# Mutating a nanobody against HRbin20_01499

Target, the bacterial UPF0102 protein HRbin20_01499: MDRHSTGRRGEHLAEQFLLEQGYRIVTRNFRLGRHGEIDLIAYDGAALVFIEVKYRRTATYGTPEDAITAAKRRQLRRIAEGFLAITALEAREYRFDVIAIEEGADGSIAIRHWRNAFW

Starting nanobody, numbered sequentially: QVQLVESGGGSVQAGGSLRLSCAASGYTSSIKAMGWFRQAPGKEREGVAALITDDGITYYADSVKGRFTVSLDNAKNTVYLQMNSLKPEDTALYYCAARVSSTKRLGVGGGYDYWGQGTQVTVSA

Co-folded model of the target and the binder:
Amino acid sequence: MDRHSTGRRGEHLAEQFLLEQGYRIVTRNFRLGRHGEIDLIAYDGAALVFIEVKYRRTATYGTPEDAITAAKRRQLRRIAEGFLAITALEAREYRFDVIAIEEGADGSIAIRHWRNAFW
Amino acid sequence: QVQLVESGGGSVQAGGSLRLSCAASGYTSSIKAMGWFRQAPGKEREGVAALITDDGITYYADSVKGRFTVSLDNAKNTVYLQMNSLKPEDTALYYCAARVSSTKRLGVGGGYDYWGQGTQVTVSA
Repeated sequence: MDRHSTGRRGEHLAEQFLLEQGYRIVTRNFRLGRHGEIDLIAYDGAALVFIEVKYRRTATYGTPEDAITAAKRRQLRRIAEGFLAITALEAREYRFDVIAIEEGADGSIAIRHWRNAFW
Repeated sequence: QVQLVESGGGSVQAGGSLRLSCAASGYTSSIKAMGWFRQAPGKEREGVAALITDDGITYYADSVKGRFTVSLDNAKNTVYLQMNSLKPEDTALYYCAARVSSTKRLGVGGGYDYWGQGTQVTVSA
């Protein structure tokens, strides 16, 4: 794995995890100009899910949603709004999830998935 | 409710420009987003550009980024699509759409509630 693509490794692992859980990936790294990007967008059945991926190379634990500031939440909501405006996609429900990935020194992978983590 | 009237379509040579207009009337204060969509023969309808009405933020499909510009004239309740450097691949029926619905979670709901009849854009090689 290329070291400068560490963020992309986390996103790849999260994507594989979601596919295994039956999600359907809609897009990756959706960018809204200077507002930033959403790491993954996927359907979980009838729900359209906007996903923030947190990747760490440590055994240290914490809840990823606790690290997401009010400003970051507003930013991600704005990007999701833009995505819906351009695609015209419809869903019964919209939610934001966080996927936390911890890779140990031995290469072990721990994945935690926080459904409906913030709004 | 909301009515959308499109104009400005036509035929143009590759490399040319056109400006589409979409005048909104009726319950226009309820509009949260306006968008431009297109459908070429045998293809699915796709989003081209969109604008959020309360803050003017715009979005573009990758295929038109840098060539097309969406803008809003609030005084006229009219959204424009300026199309520059047109290519034969831009040939399609272009629709204006308005979204008024929202969910509690995002402030802008899914889908578009009102659609225009479409205006044809034809770009010849």

All structures and binding effects here are model predictions, and experiments might disagree.

## CDR3 and CDR2 contacts

In the binder's CDR3, Leu106 rests against target Tyr94 and Phe96, while Gly109 grazes Tyr94. L106N+G109A: keep, cut, or indifferent?

Result: Keep; predicted binding improves, making this the working design. Asn106 hydrogen-bonds to Tyr94's backbone, Ala109 brushes Glu81 and Leu84, and binder Val108 picks up Leu84 and Phe96. Asparagine's amide plausibly suits exposed strand backbone, though neither mutation is isolated.

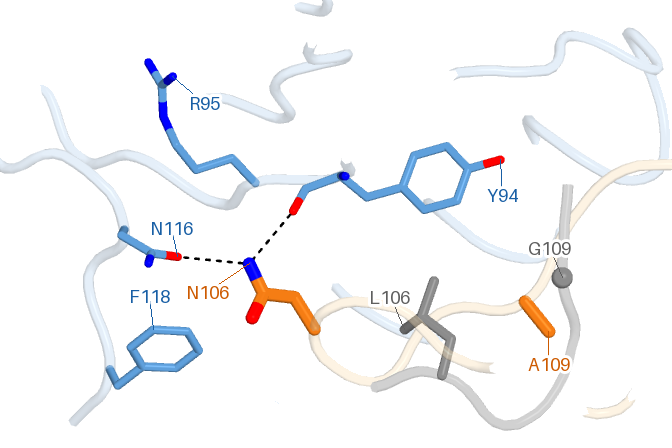
L106N+G109A near target Tyr94 and Asn116, with old side chains gray, new ones orange and target residues blue. Only one of the repeated predictions is pictured each time, with dashes for its possible hydrogen bonds; only those that persist from model to model count as bonds in the text.

CDR2's Ile57 lies against target Arg78, and Asn106 holds Tyr94. Does binding go down after I57S+N106V?

Result: No, predicted binding stays level, and neither mutation is kept. The pose shifts, Val106 finds no steady partner, and Ser57 hydrogen-bonds to Arg78, perhaps offsetting the loss.

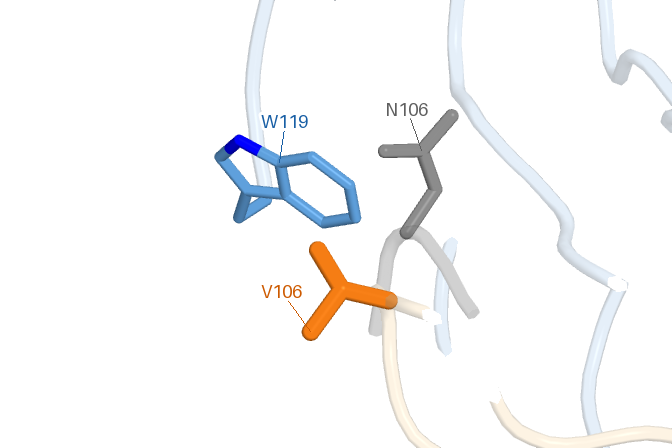
N106V near target Trp119.

CDR2's Ile52 leans on target Glu81. Does I52K gain or lose affinity?

Result: Neither; predicted affinity is about unchanged, so Ile52 stays. Lys52 forms a salt bridge with Glu81, but stripping water from both charges may cancel the benefit.

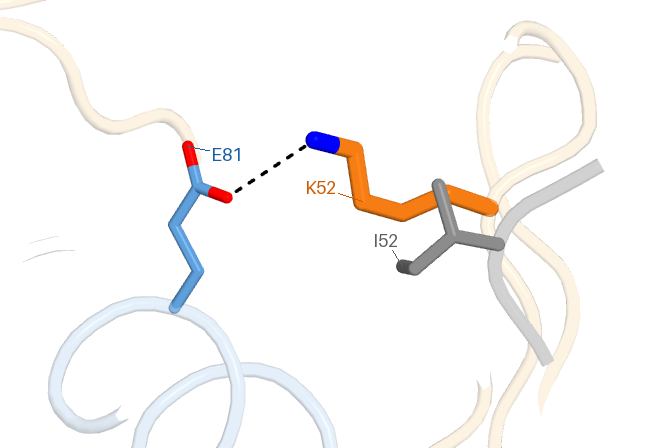
I52K beside target Glu81.

CDR2's Tyr59 covers target Leu32, Gly82 and Ile86, while CDR3's Gly107 skims Arg77. Is Y59W+G107Y better, worse, or the same as the working design?

Result: Far worse in predicted binding, and discarded. The binder cannot be placed reliably. Either enlarged side chain could crowd the interface.

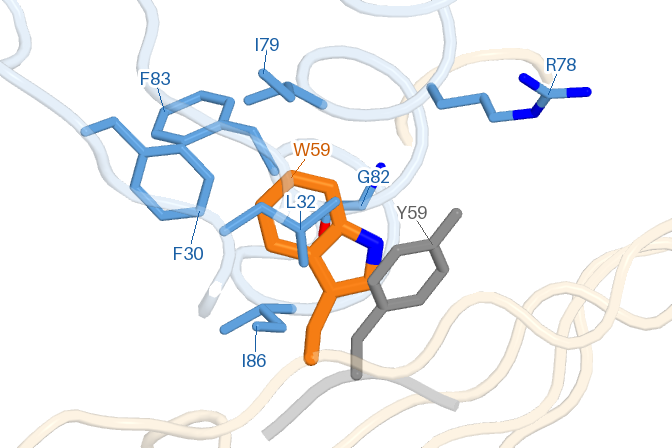
Y59W among target Phe30, Leu32, Gly82 and Ile86.

## In and around CDR3

Binder Gly110 lightly touches target Leu84 and Tyr94. What's the verdict on G110Y?

Result: Unfavorable, with weaker predicted binding, so Gly110 stays. Tyr110 does pack against Tyr94, but a bulky ring may strain this glycine-rich stretch.

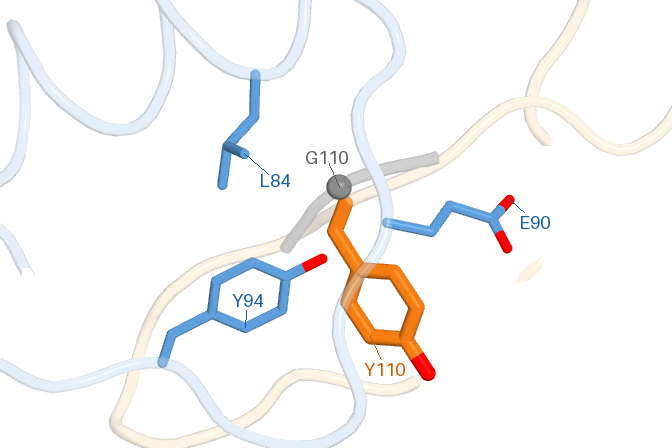
G110Y near target Leu84, Glu90 and Tyr94.

Binder Arg105 rests on target Tyr94. Binder Tyr112 lies against Ala85 and Ala88 and hydrogen-bonds to Ala85's backbone. Does R105F+Y112W give better affinity than the working design?

Result: No, far poorer predicted affinity, and the pair is dropped. No dependable pose emerges. Tryptophan may fit badly where tyrosine's hydroxyl probably meets the helix, but Phe105 could also be responsible.

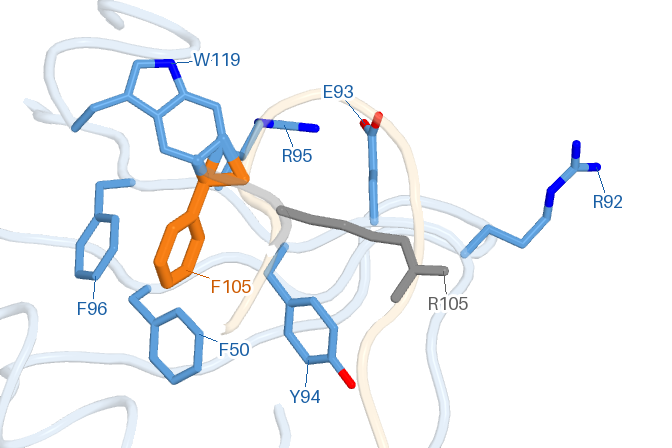
R105F near target Glu93, Tyr94 and Trp119.

Binder Ile57 contacts target Arg78, and Asn106 bonds to Tyr94. What's your call on I57P+N106F: keep, cut, or indifferent?

Result: Cut; predicted binding worsens. The pose shifts, and Phe106 reaches target Phe50, Ala80, Leu84, Tyr94, Phe96 and Trp119. However, the hydrogen bond disappears, binder Val108 loses Leu84 and Phe96, and Pro57 only grazes Leu32. The ring may merely displace existing packing, or proline may distort CDR2.

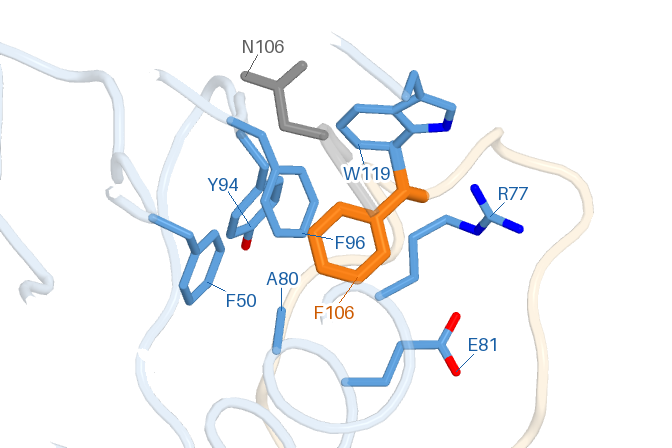
N106F among target Phe50, Tyr94, Phe96 and Trp119.

Binder Gly107 skims target Arg77, while Tyr112 sits on Ala85 and Ala88. After G107A+Y112R, does binding fall?

Result: Yes, predicted binding falls sharply, and the mutant is set aside. Its placement is uncertain. Charged arginine may suit the alanine patch poorly, or position 107 may need glycine's flexibility.

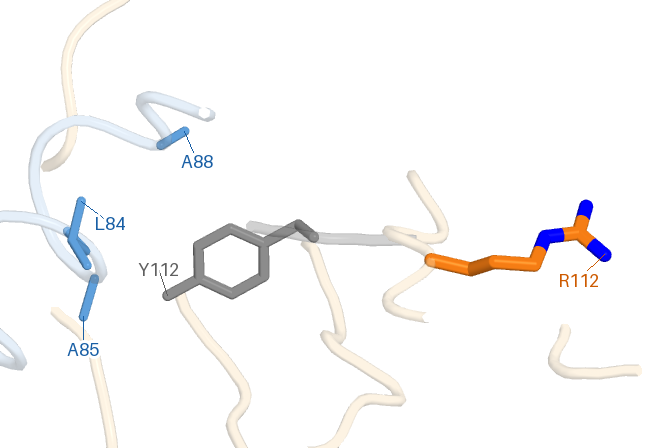
Y112R beside target Leu84, Ala85 and Ala88.

CDR3's Arg99 has no lasting contact with the target. Is affinity gained or lost with R99N?

Result: Predicted affinity drops, so Arg99 stays. Asn99 makes no steady contact either, leaving the loss unexplained by contacts. Arginine might support the loop's shape.

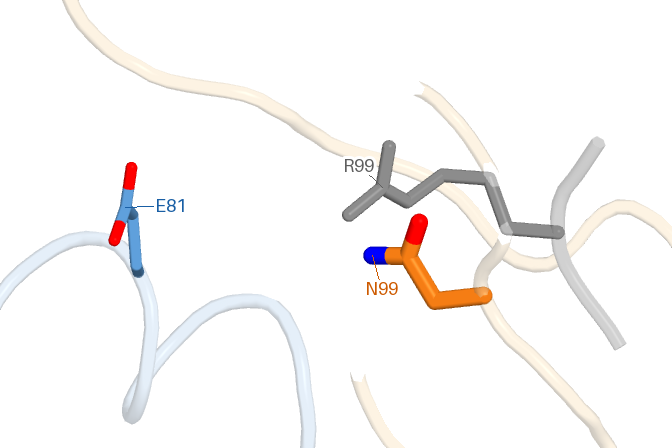
R99N with target Glu81.

## CDR2 and the target helix

Binder Tyr59 packs against target Leu32, Gly82 and Ile86. Is Y59F better, worse, or the same?

Result: Better in predicted binding, and it becomes the working design. Phe59 keeps those partners and adds His35, Arg78 and Glu81. Only a hydroxyl is removed, suggesting that this largely nonpolar patch prefers a hydrophobic side chain.

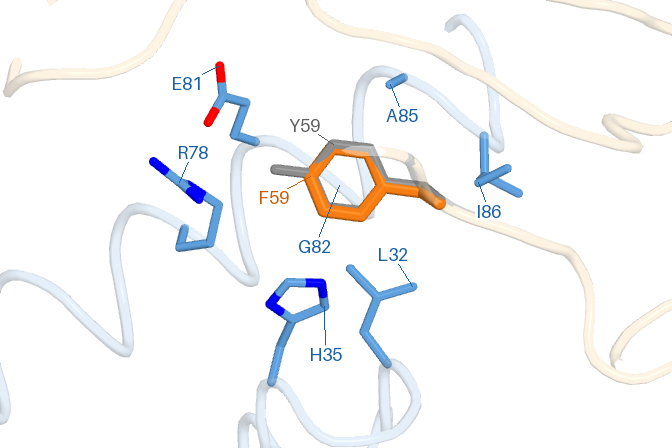
Y59F among target Leu32, His35, Gly82 and Ile86.

CDR2's Asp55 forms a salt bridge with target Arg78, and CDR3's Ala109 brushes Leu84. What's the verdict on D55L+A109G?

Result: Unfavorable, with much weaker predicted binding; the working design stands. Leu55 only grazes Glu81, and Gly109 grazes Tyr94. Binder Ile52 loses Glu81, and Phe59 loses His35 and Arg78. A greasy residue replacing arginine's charge partner is a plausible cause, though not isolated.

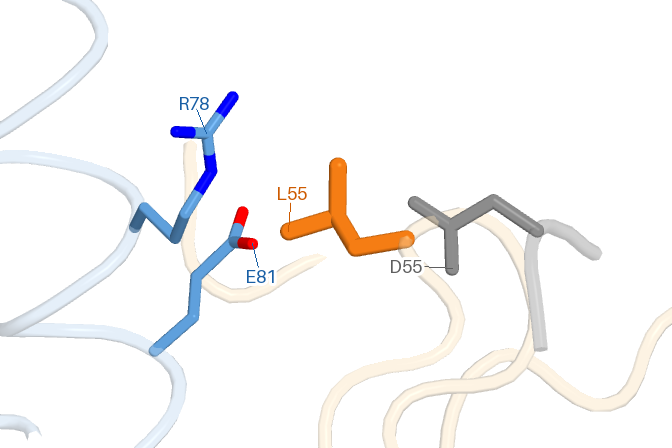
D55L near target Arg78 and Glu81.

Binder Phe59 spans the target patch around Leu32, Gly82 and Ile86, and Ala109 still brushes Leu84. Does F59I+A109G improve on the working design's affinity?

Result: Yes, predicted affinity is better, and both mutations carry forward. Ile59 retains those partners while releasing His35, Arg78 and Glu81. Gly109's backbone hydrogen-bonds to Glu81, binder Lys104 forms a salt bridge with it, and binder Ala50 and Ile57 gain Ile86 and Leu32 respectively. Smaller residues may let both loops settle, though credit cannot be divided.

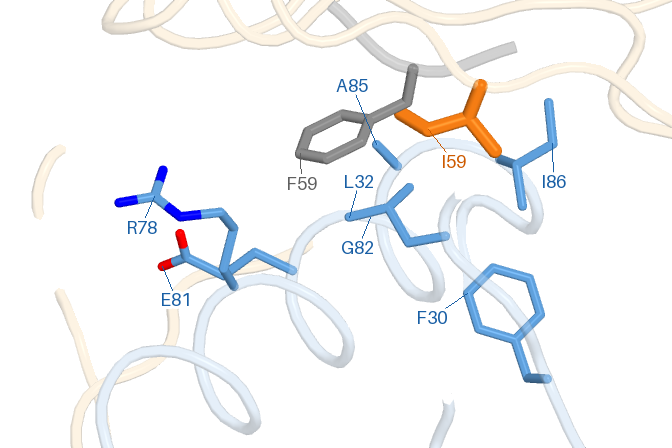
F59I among target Leu32, Gly82 and Ile86.

Binder Ile59 covers target Leu32, Gly82 and Ile86. Asn106 now touches Tyr94 and Trp119 and hydrogen-bonds to Tyr94's backbone and Asn116. I59F+N106Q: keep, cut, or indifferent?

Result: Cut; predicted binding worsens greatly. Gln106 touches Tyr94, Arg95 and Trp119 without those hydrogen bonds. Phe59 regains Arg78 and Glu81, but binder Phe37 and Ala50 lose Ile86. Binder Gly110 and Gly111 gain backbone bonds, evidently without compensating. Since Phe59 served well earlier, glutamine's extra length is the likelier problem.

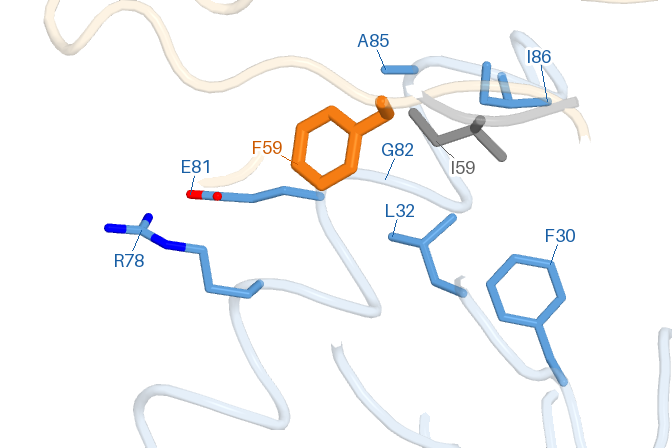
I59F among target Leu32, Arg78, Glu81 and Ile86.

Binder Ile57 contacts target Leu32, His35 and Arg78, while Tyr112 bonds to Ala85's backbone. Does binding go down with I57T+Y112F?

Result: Yes, predicted binding drops steeply, and both are rejected. No trustworthy pose is found. Phenylalanine lacks the hydroxyl for that bond, a likely explanation, although Thr57 may contribute.

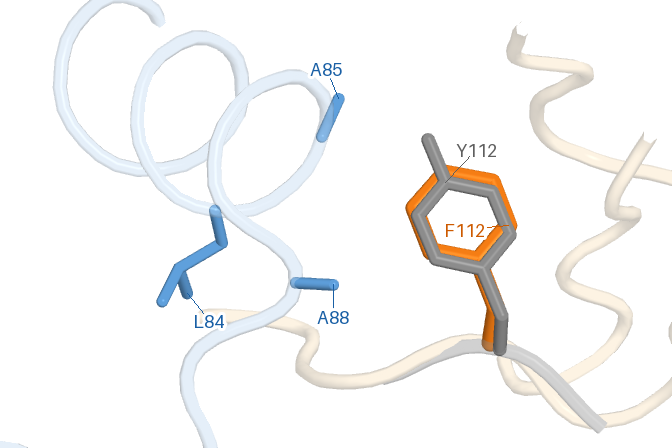
Y112F beside target Leu84, Ala85 and Ala88.

## CDR3 beside Tyr94 and Glu81

Binder Arg105 lies against target Tyr94. Does R105Q gain or lose affinity?

Result: Neither; predicted affinity holds about steady, and Arg105 stays. Gln105 touches Glu93 and hydrogen-bonds to Tyr94's backbone, apparently an even trade, so positive charge seems dispensable here.

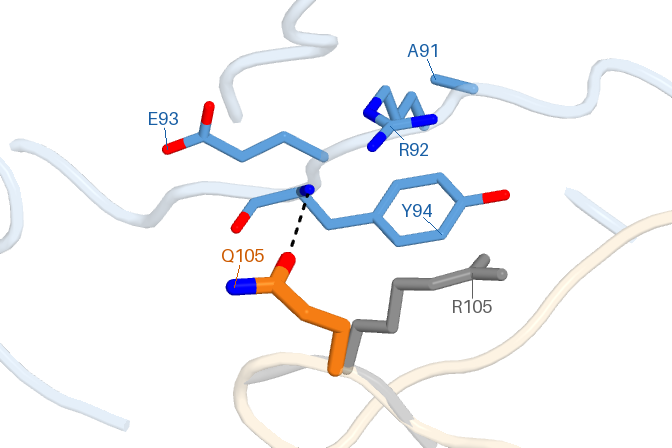
R105Q near target Glu93 and Tyr94.

Binder Asp55 pairs with target Arg78, and Gly109's backbone bonds to Glu81. Is D55Q+G109R better, worse, or the same?

Result: About the same in predicted binding, and not adopted. Gln55 only skims Arg78. Arg109 keeps the backbone bond and adds packing and a salt bridge with Glu81, while binder Lys104 loses its own bridge. Gains and losses may balance.

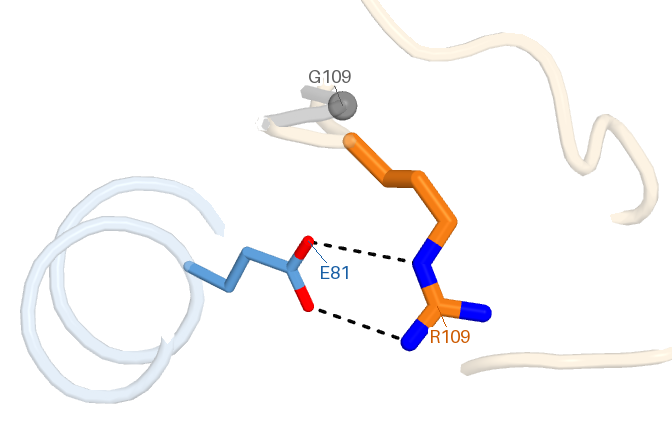
G109R beside target Glu81.

Binder Gly110 grazes target Leu84, Glu90 and Tyr94. What's the verdict on G110A?

Result: Neutral; predicted binding barely changes, and Gly110 remains. Ala110 packs against Leu84 and Tyr94, but other contacts fade, including Asn106's bond to target Asn116. A methyl group seems tolerable where tyrosine's ring was not.

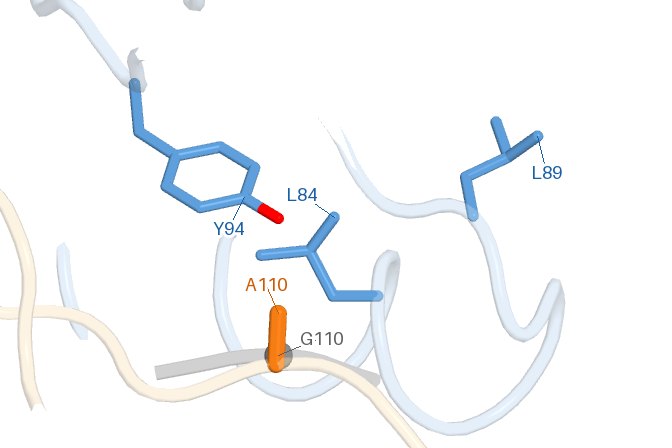
G110A near target Leu84, Leu89 and Tyr94.

## The whole interface

The best design is the F59I+A109G mutant, which differs from the start by Y59I+L106N. Its predicted binding is far better, and its interface is modelled with confidence.

Final sequence: QVQLVESGGGSVQAGGSLRLSCAASGYTSSIKAMGWFRQAPGKEREGVAALITDDGITIYADSVKGRFTVSLDNAKNTVYLQMNSLKPEDTALYYCAARVSSTKRNGVGGGYDYWGQGTQVTVSA

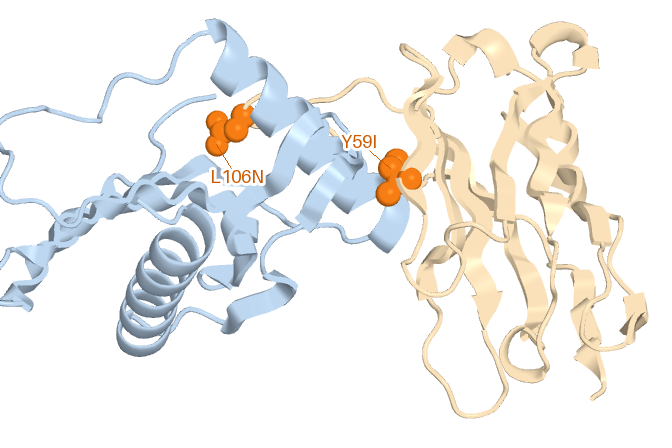
The final complex, with the target pale blue, the binder pale orange and side chains differing from the start as orange spheres.

The predictions favor a hydrophobic residue at binder position 59, isoleucine in the best design, over target Leu32, Gly82 and Ile86. They favor a short amide, Asn106, against Tyr94's backbone and Asn116, with Val108 packing between the target's helix and strand. Tyr112 appears to anchor the binder at Ala85 and Ala88, although its replacements always came with another mutation.

Charge complementarity comes from binder Asp55 facing target Arg78 and Lys104 facing Glu81; offering Glu81 further positive partners brings no predicted gain. The predictions also favor keeping Arg99 and small residues at 107 and 110. They argue against extra bulk in that glycine-rich stretch and, less certainly, against leucine at 55 or longer side chains at 106.